# Designing a minibinder for a Hydrogenophaga helix-turn-helix transcriptional regulator

Target, the regulator or possibly one domain of it: MSTSYLEKFHLLPDETFVPVKVFPLMAGIAVSTAWRRAKLEPDFPKPVRLGQRCTRFRLGDIRRFLAEREARCGAS

Starting binder, 84 residues: MSNEEIIEEVVRRLKKSIEAAEDVLVDYIIEKAKRAGVSREMQILLVIAASEVIERAARAKSEKEQRRILREFLKRFDEIIKSQ

Predicted complex (target, then binder):
Amino acid sequence: MSTSYLEKFHLLPDETFVPVKVFPLMAGIAVSTAWRRAKLEPDFPKPVRLGQRCTRFRLGDIRRFLAEREARCGAS
Amino acid sequence: MSNEEIIEEVVRRLKKSIEAAEDVLVDYIIEKAKRAGVSREMQILLVIAASEVIERAARAKSEKEQRRILREFLKRFDEIIKSQ
Repeated sequence: MSTSYLEKFHLLPDETFVPVKVFPLMAGIAVSTAWRRAKLEPDFPKPVRLGQRCTRFRLGDIRRFLAEREARCGAS
Repeated sequence: MSNEEIIEEVVRRLKKSIEAAEDVLVDYIIEKAKRAGVSREMQILLVIAASEVIERAARAKSEKEQRRILREFLKRFDEIIKSQ
């Protein structure tokens, strides 16, 4: 059995906790832009702090946020 | 920066915090993967793997074991980006 962590990204469950820099990679935006928007937008995904102050995003929160943005652009 | 240089920097930062060590490794992974033309999806998966390897290194009982864990990860990382 392969224990590879290189499974298709779309197969990862929403409960996966990912490093915060995954969000700008998924959104295709600069890290600094992501930080700026996180401070300004109340609907921005909220990170979870784990153990020794490791900060993560829940993957489902990122997916939901991006889907909402896409729907607004497509519906307008 | 070389794999051995990043290993030493990560080990040094692990004395301070997991977040500090993870930050430098993730930046290294993203930059090297981008230069190799690795897809955005693969970059994301490699970043997730890097985070996991930092957690394992943080639990290691010695710096020697930390270096071994990191070196094994970076060897596989290099193989992956060369195959892309």

The target's site has a greasy side, including L6, F9, V18, P19, V22 and L25, and a polar side, including T55 and the positively charged K21, R53 and R56. Binder helix 3 covers much of the greasy side, while helix 2 brings acidic residues to the polar one.

All structures here, and all verdicts on binding, come from computation rather than measurement. Each step edits the best design so far and is compared with it.

## Step 1: V26→I + S51→E

Binder V26, in helix 2, rests against target K21. Binder S51, in helix 3, touches target P19 and hydrogen-bonds to R56.

The pair is predicted to diminish binding and is dropped. No reliable bound arrangement emerges, so the new contacts are unknown. Both side chains grow, and either might crowd the interface.

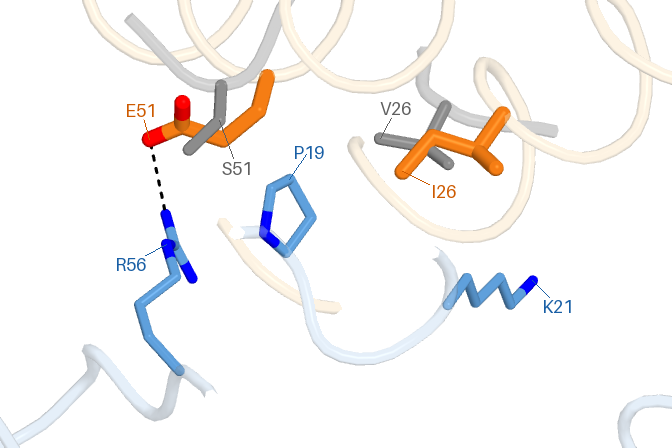
S51→E and V26→I near target P19, K21 and R56, with old side chains gray, new ones orange and target residues blue. Throughout, dashed lines are the polar contacts of just the one model drawn; the text counts only contacts that most of the models share.

## Step 2: D27→E

Binder D27, in helix 2, forms a salt bridge with target K21.

Lengthening it by one carbon is predicted to diminish binding, so aspartate stays. The model cannot place this binder with confidence. Since the charge is unchanged, reach or flexibility may matter too.

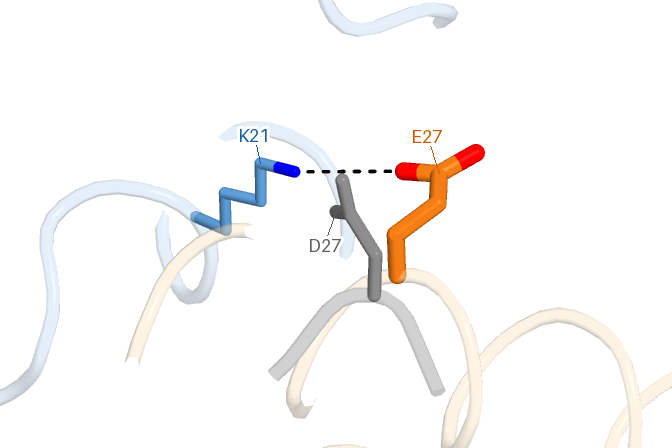
D27→E beside target K21.

## Step 3: D27→Y + E55→D

Two binder salt bridges are involved: D27 to target K21, and E55, in helix 3, to target R56.

Predicted binding diminishes, and neither edit is kept. The binder's placement is again uncertain. Tyrosine removes one charge and aspartate draws the other back, so either could be responsible.

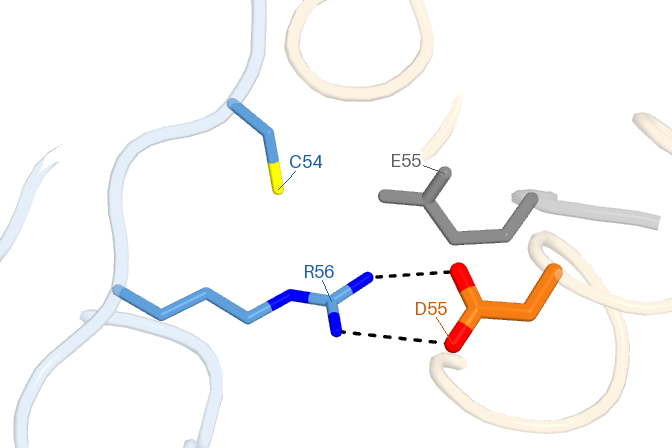
E55→D near target C54 and R56.

## Step 4: R40→I

Binder R40, in helix 3, lies against target L25.

Binding is predicted to stay about level, and arginine remains. Isoleucine also touches L25, suggesting that this contact needs no charge. Farther away, binder E19 loses its hydrogen bonds to target T55 without an evident net cost.

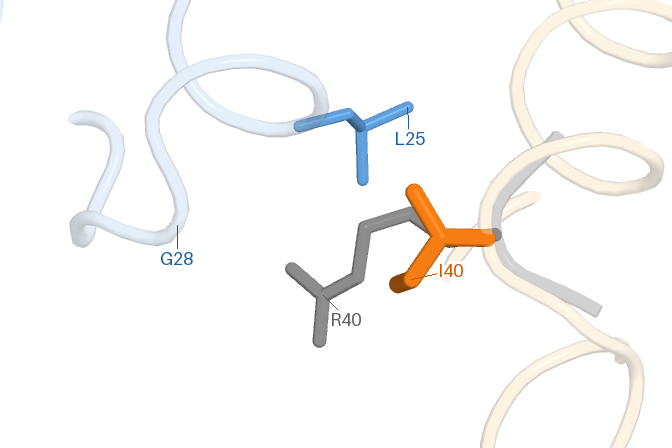
R40→I near target L25 and G28.

## Step 5: E19→D + L45→M

Binder E19, in helix 2, touches target R53 and C54 and hydrogen-bonds to T55, including its backbone. Binder L45, in helix 3, meets target F9.

Together these are predicted to boost binding, and both carry forward. D19 keeps the T55 bonds, adding a backbone-to-backbone bond with R53 and a salt bridge with R56. M45 spreads across Y5, L6 and F9. Binder S17 also gains contact with target R53, and binder I48 with target F9. The shorter acid may let the backbones approach while flexible methionine follows the greasy surface, but their contributions cannot be separated.

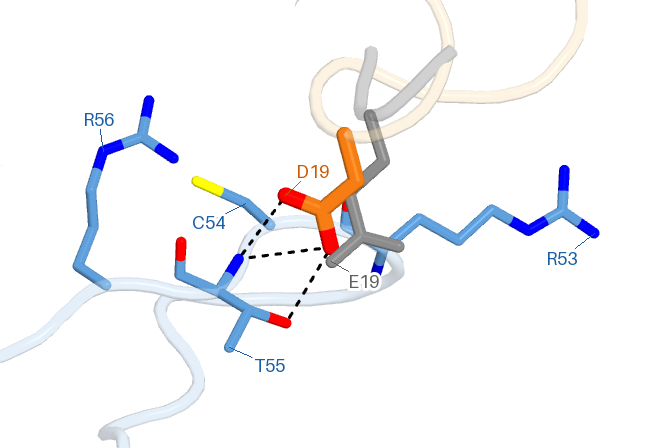
E19→D with target R53, C54, T55 and R56.

## Step 6: D27→G + E41→M

Binder D27 pairs with target K21. Binder E41, in helix 3, now only grazes target F9 and H10.

The combination is predicted to diminish binding and is set aside. M41 settles against L6 and F9, but G27 hardly reaches K21. Losing a salt bridge and putting flexible glycine in a helix may outweigh the added packing.

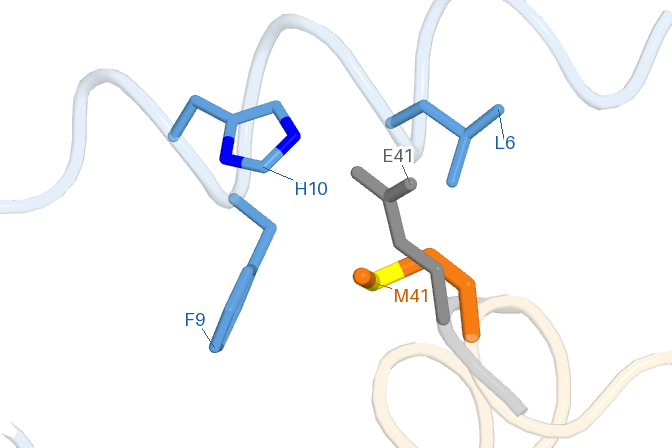
E41→M near target L6, F9 and H10.

## Step 7: S17→Q + I30→N

Binder S17, in the loop before helix 2, touches target R53. Binder I30, in helix 2, contacts target L25.

These edits diminish predicted binding and are discarded. Q17 finds no lasting partner, N30 only brushes L25, and binder D19 loses its backbone bond to target R53. A disturbed loop or a polar group facing leucine could each explain it.

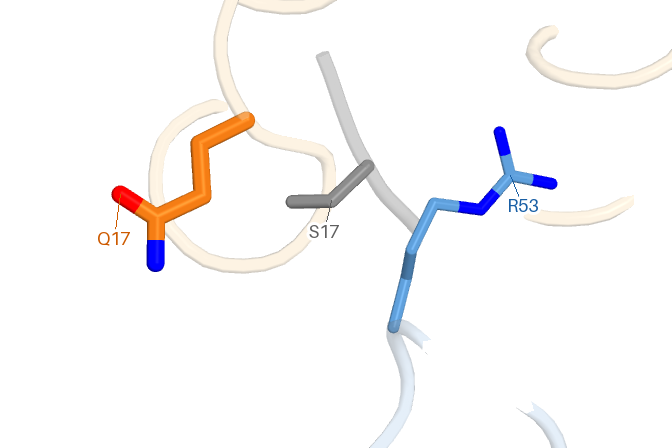
S17→Q beside target R53.

## Step 8: E22→A + E52→F

Binder E22, in helix 2, touches target P19 and forms a salt bridge with R56. Binder E52, in helix 3, hydrogen-bonds to target Y5.

Binding is predicted to diminish, so both glutamates remain. Neither replacement holds a target contact, and binder S51 loses its bond to R56. The pair seems to give up polar interactions for nothing in return.

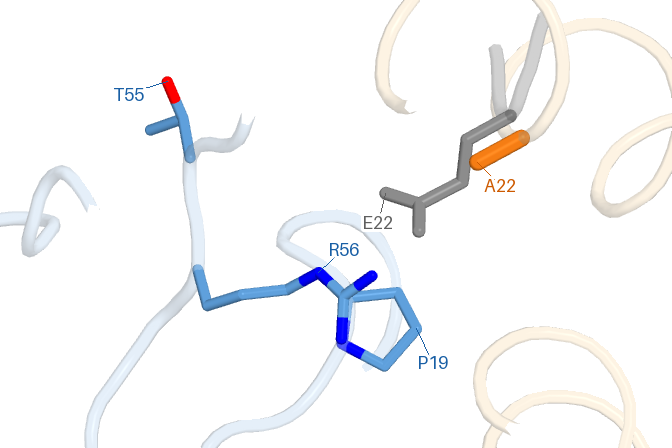
E22→A near target P19, T55 and R56.

## Step 9: E22→D

This edit shortens the binder acid that touches target P19 and pairs with R56.

It is predicted to boost binding and joins the best design so far. D22 keeps the salt bridge but leaves P19, and binder D19 loses some packing against target R53. The contacts do not explain the gain; perhaps a shorter side chain gives up less freedom on binding.

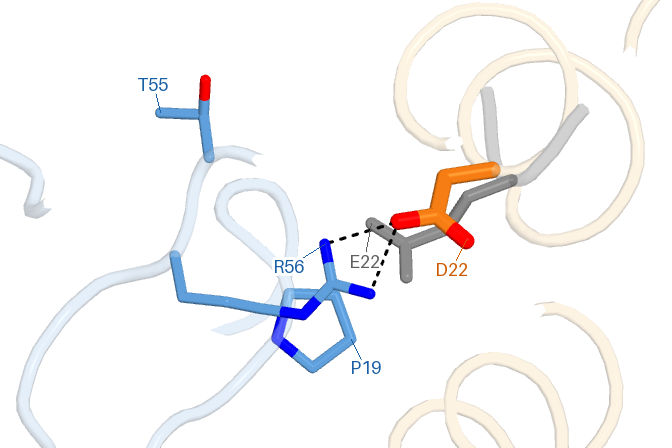
E22→D near target P19, T55 and R56.

## Step 10: L46→F + I48→L

In binder helix 3, L46 meets target L6 and I48 meets target V18.

The prediction is diminished binding, and the pair is dropped. F46 still touches L6, while L48 reaches F9 as well as V18. Target V22 trades binder I44 for V47. The packing shifts, but the contacts give no clear cause for the loss.

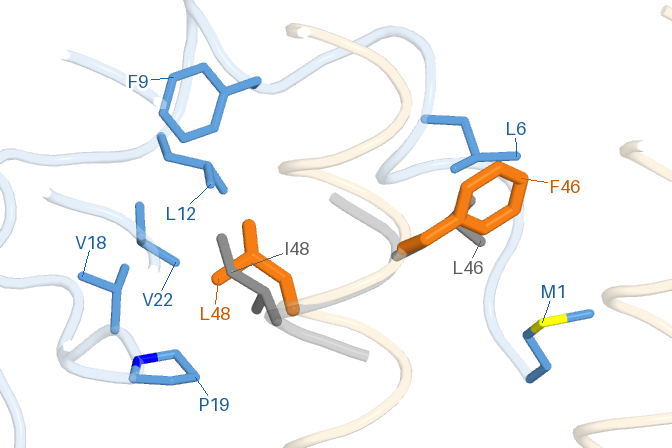
I48→L and L46→F near target M1, L6, F9 and V18.

## Step 11: K15→Y + K16→Q

Late in binder helix 1, K15 skims target R53 and K16 makes a backbone hydrogen bond with it.

Predicted binding is essentially unchanged, so both lysines stay. Y15 makes no persistent contact and Q16 keeps the bond, which probably depends little on the side chain.

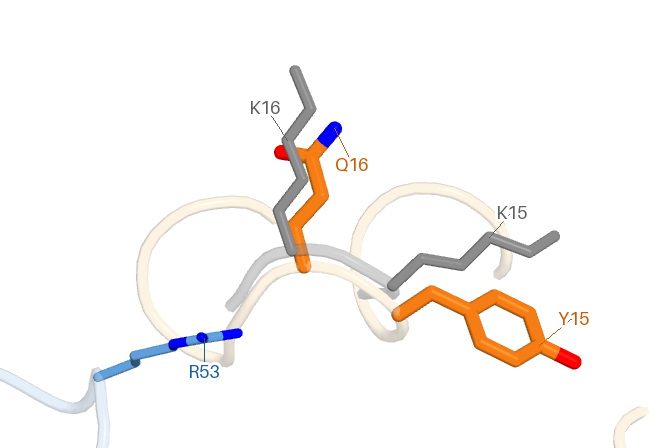
K16→Q and K15→Y near target R53.

## Step 12: L46→T + S51→F

Binder L46 contacts target L6, and binder S51 sits by target P19 and R56.

This pair is predicted to diminish binding sharply and is discarded. No dependable complex emerges. Threonine offers L6 less greasy surface, while phenylalanine may be too bulky for the serine's place.

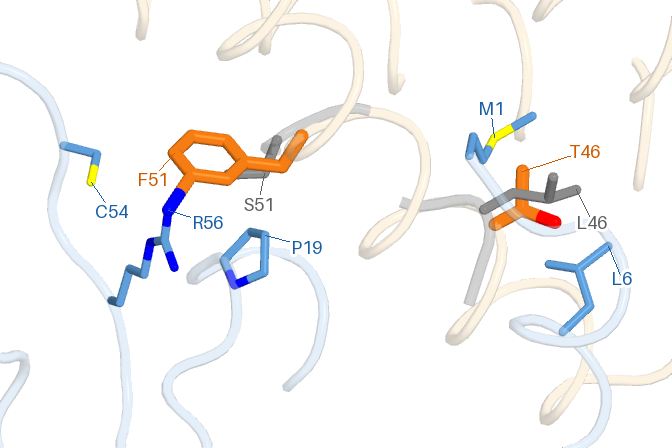
S51→F and L46→T near target L6, P19 and R56.

## Step 13: S17→W + S51→Q

Binder S17 lies against target R53, while binder S51 touches target P19 and bonds to R56.

Predicted binding diminishes greatly, and both serines stay. W17 still meets R53, and Q51 keeps the serine's partners while adding a bond to the target's F17 backbone. However, binder I18 leaves target C54, and binder D19 loses part of its hold on target T55. Extra bulk at either position may push this stretch out of place.

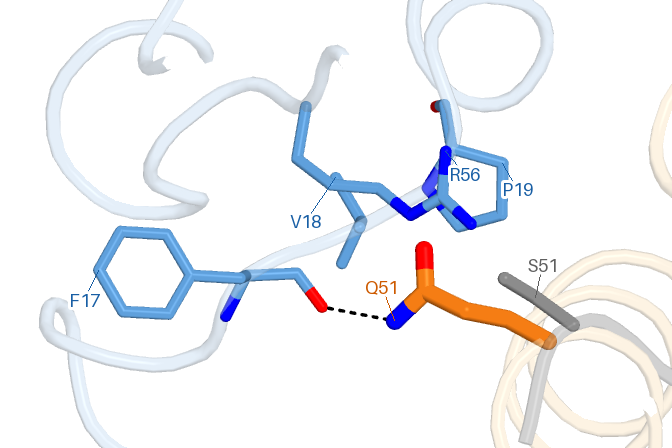
S51→Q with target F17, V18, P19 and R56.

## Step 14: D22→Q + F73→W

Binder D22 pairs with target R56. Binder F73, in helix 4, touches target M1.

The pair is predicted to leave binding much as it was and is not adopted. Q22 hydrogen-bonds to R56 and touches P19, W73 stays on M1, and binder S51 loses its R56 bond. A neutral partner for R56 may suffice at position 22, unless the tryptophan masks a cost.

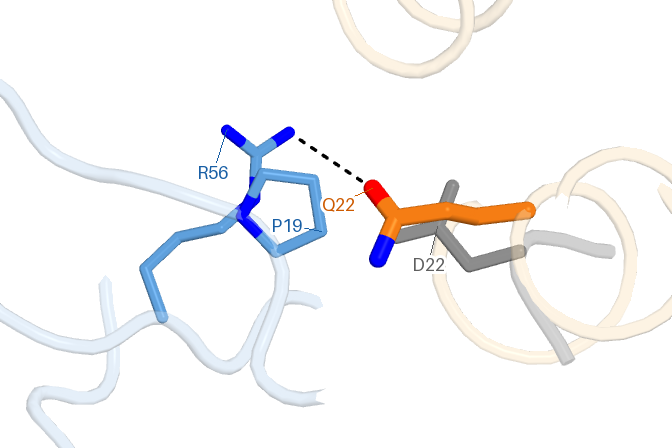
D22→Q near target P19 and R56.

## Step 15: K16→R + L46→F

Binder K16 makes its backbone bond with target R53, and binder L46 touches target L6.

The two are predicted to boost binding, and both are kept. R16 preserves the bond, F46 spans M1 and L6, and binder V47 gains target V22. The ring's wider coverage is a plausible reason. Yet L46→F was also in the losing pair of step 10, so the accompanying edit matters, and neither earns sole credit.

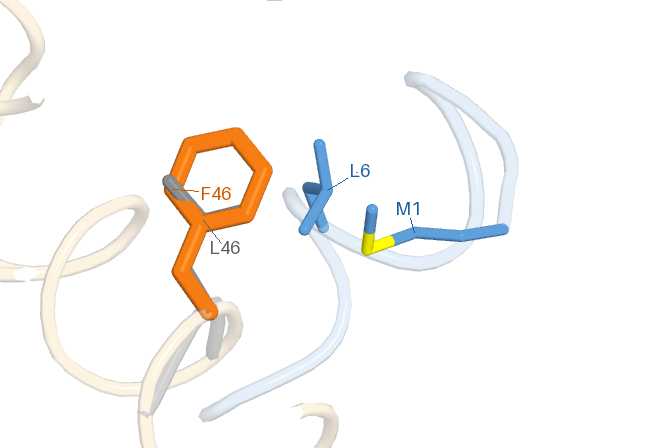
L46→F beside target M1 and L6.

## Step 16: F46→W

Binder F46 lies across target M1 and L6.

Enlarging the ring is predicted to diminish binding, so phenylalanine stays. W46 holds no stable contact. Binder F73 and R76 lose their links to target M1, and binder M45 loses target Y5. Tryptophan probably fits poorly enough to unsettle the target's N-terminal end.

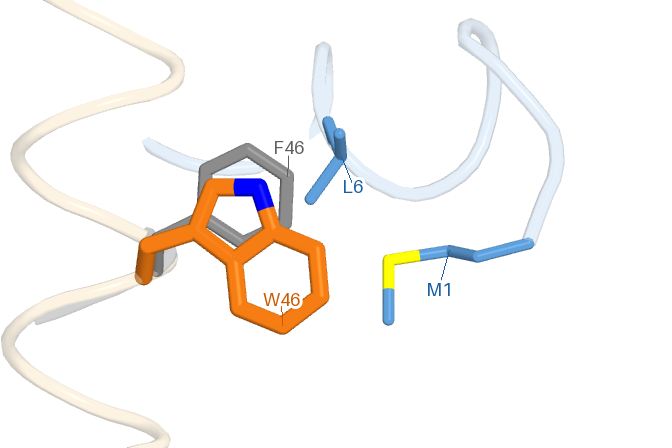
F46→W near target M1 and L6.

## Step 17: N3→D

Binder N3, in helix 1, has no regular contact with the target.

No appreciable change in binding is predicted, and asparagine remains. D3 is also clear of the target, which likely explains the indifference. Binder E41 gains a hydrogen bond to target H10, without evident benefit.

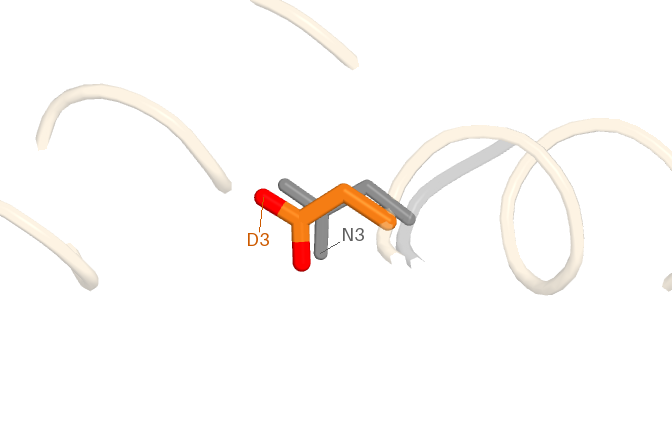
N3→D, with no target residue close enough to draw.

## Step 18: D19→M + S51→A

Binder D19 touches target C54 and hydrogen-bonds to T55 and the R53 backbone. Binder S51 meets target P19 and R56.

Binding is predicted to diminish steeply, and the pair is dropped. M19 merely leans on R53, and A51 keeps only P19. Both lose their hydrogen bonds. The collapse of the D19 network is a likely contributor, since the S51 bond disappeared in step 14 with little net effect.

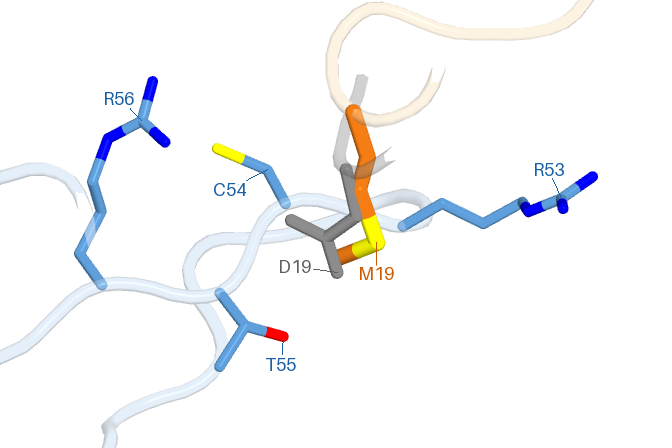
D19→M near target R53, C54, T55 and R56.

## Step 19: I30→V + A49→N

Binder I30 rests on target L25. Binder A49, in helix 3, is only just in reach of target M1 and Y5.

This pair is predicted to boost binding and carries forward. V30 keeps the L25 contact with one carbon fewer, and N49 lies against M1. Better coverage of M1 may help, though neither edit is tried alone.

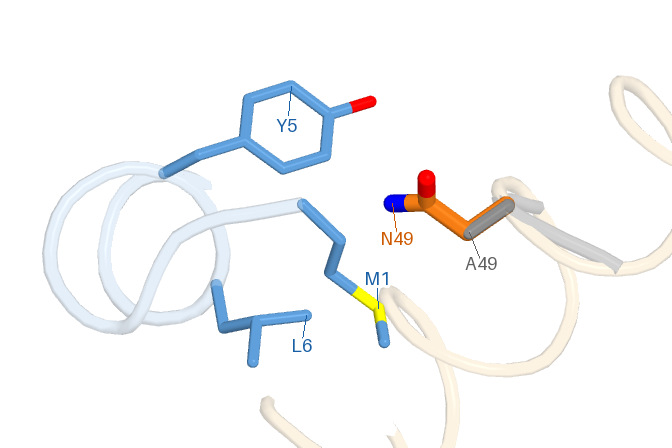
A49→N near target M1, Y5 and L6.

## The final design

The best design overall comes from step 19 and carries K16→R + E19→D + E22→D + I30→V + L45→M + L46→F + A49→N. It is predicted to bind far better than the start, and its interface is modelled with confidence.

Final binder: MSNEEIIEEVVRRLKRSIDAADDVLVDYIVEKAKRAGVSREMQIMFVINASEVIERAARAKSEKEQRRILREFLKRFDEIIKSQ

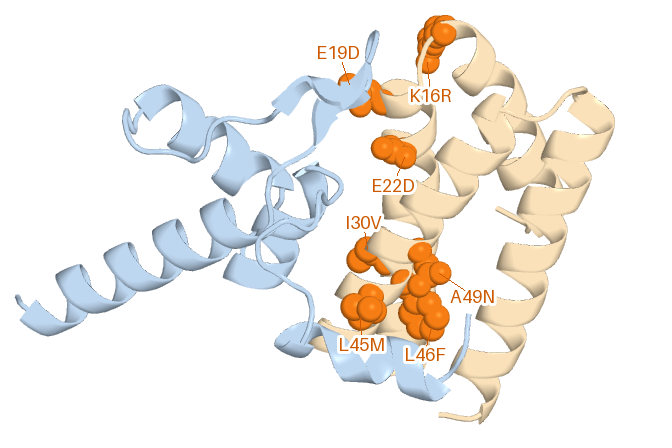
The whole final complex, with the target pale blue, the binder pale orange and side chains that differ from the start as orange spheres.

## What this target wants from a binder

On the polar side, the predictions favor short acids in binder helix 2. D19 engages target R53 through R56, D22 pairs with R56, and D23 and D27 pair with K21. Aspartate beats glutamate in single edits at binder positions 22 and 27. Binder E55 gives target R56 another acidic partner.

On the greasy side, they favor nonpolar side chains of fitting size. Binder I44 covers target F9, V22, L25 and M26, while binder M45 covers Y5, L6, F9 and L12. Binder V47, I48 and V30 meet target P19, V18 and L25 respectively. Binder F46, supported by N49, F73, R76 and I80, gathers around target M1.

The predictions favor keeping serine at binder positions 17 and 51, where every replacement fares poorly, though always alongside another edit. They argue against tryptophan at binder position 46, against replacing D27, and against trading the polar contacts of D19 or position 22 for purely nonpolar side chains.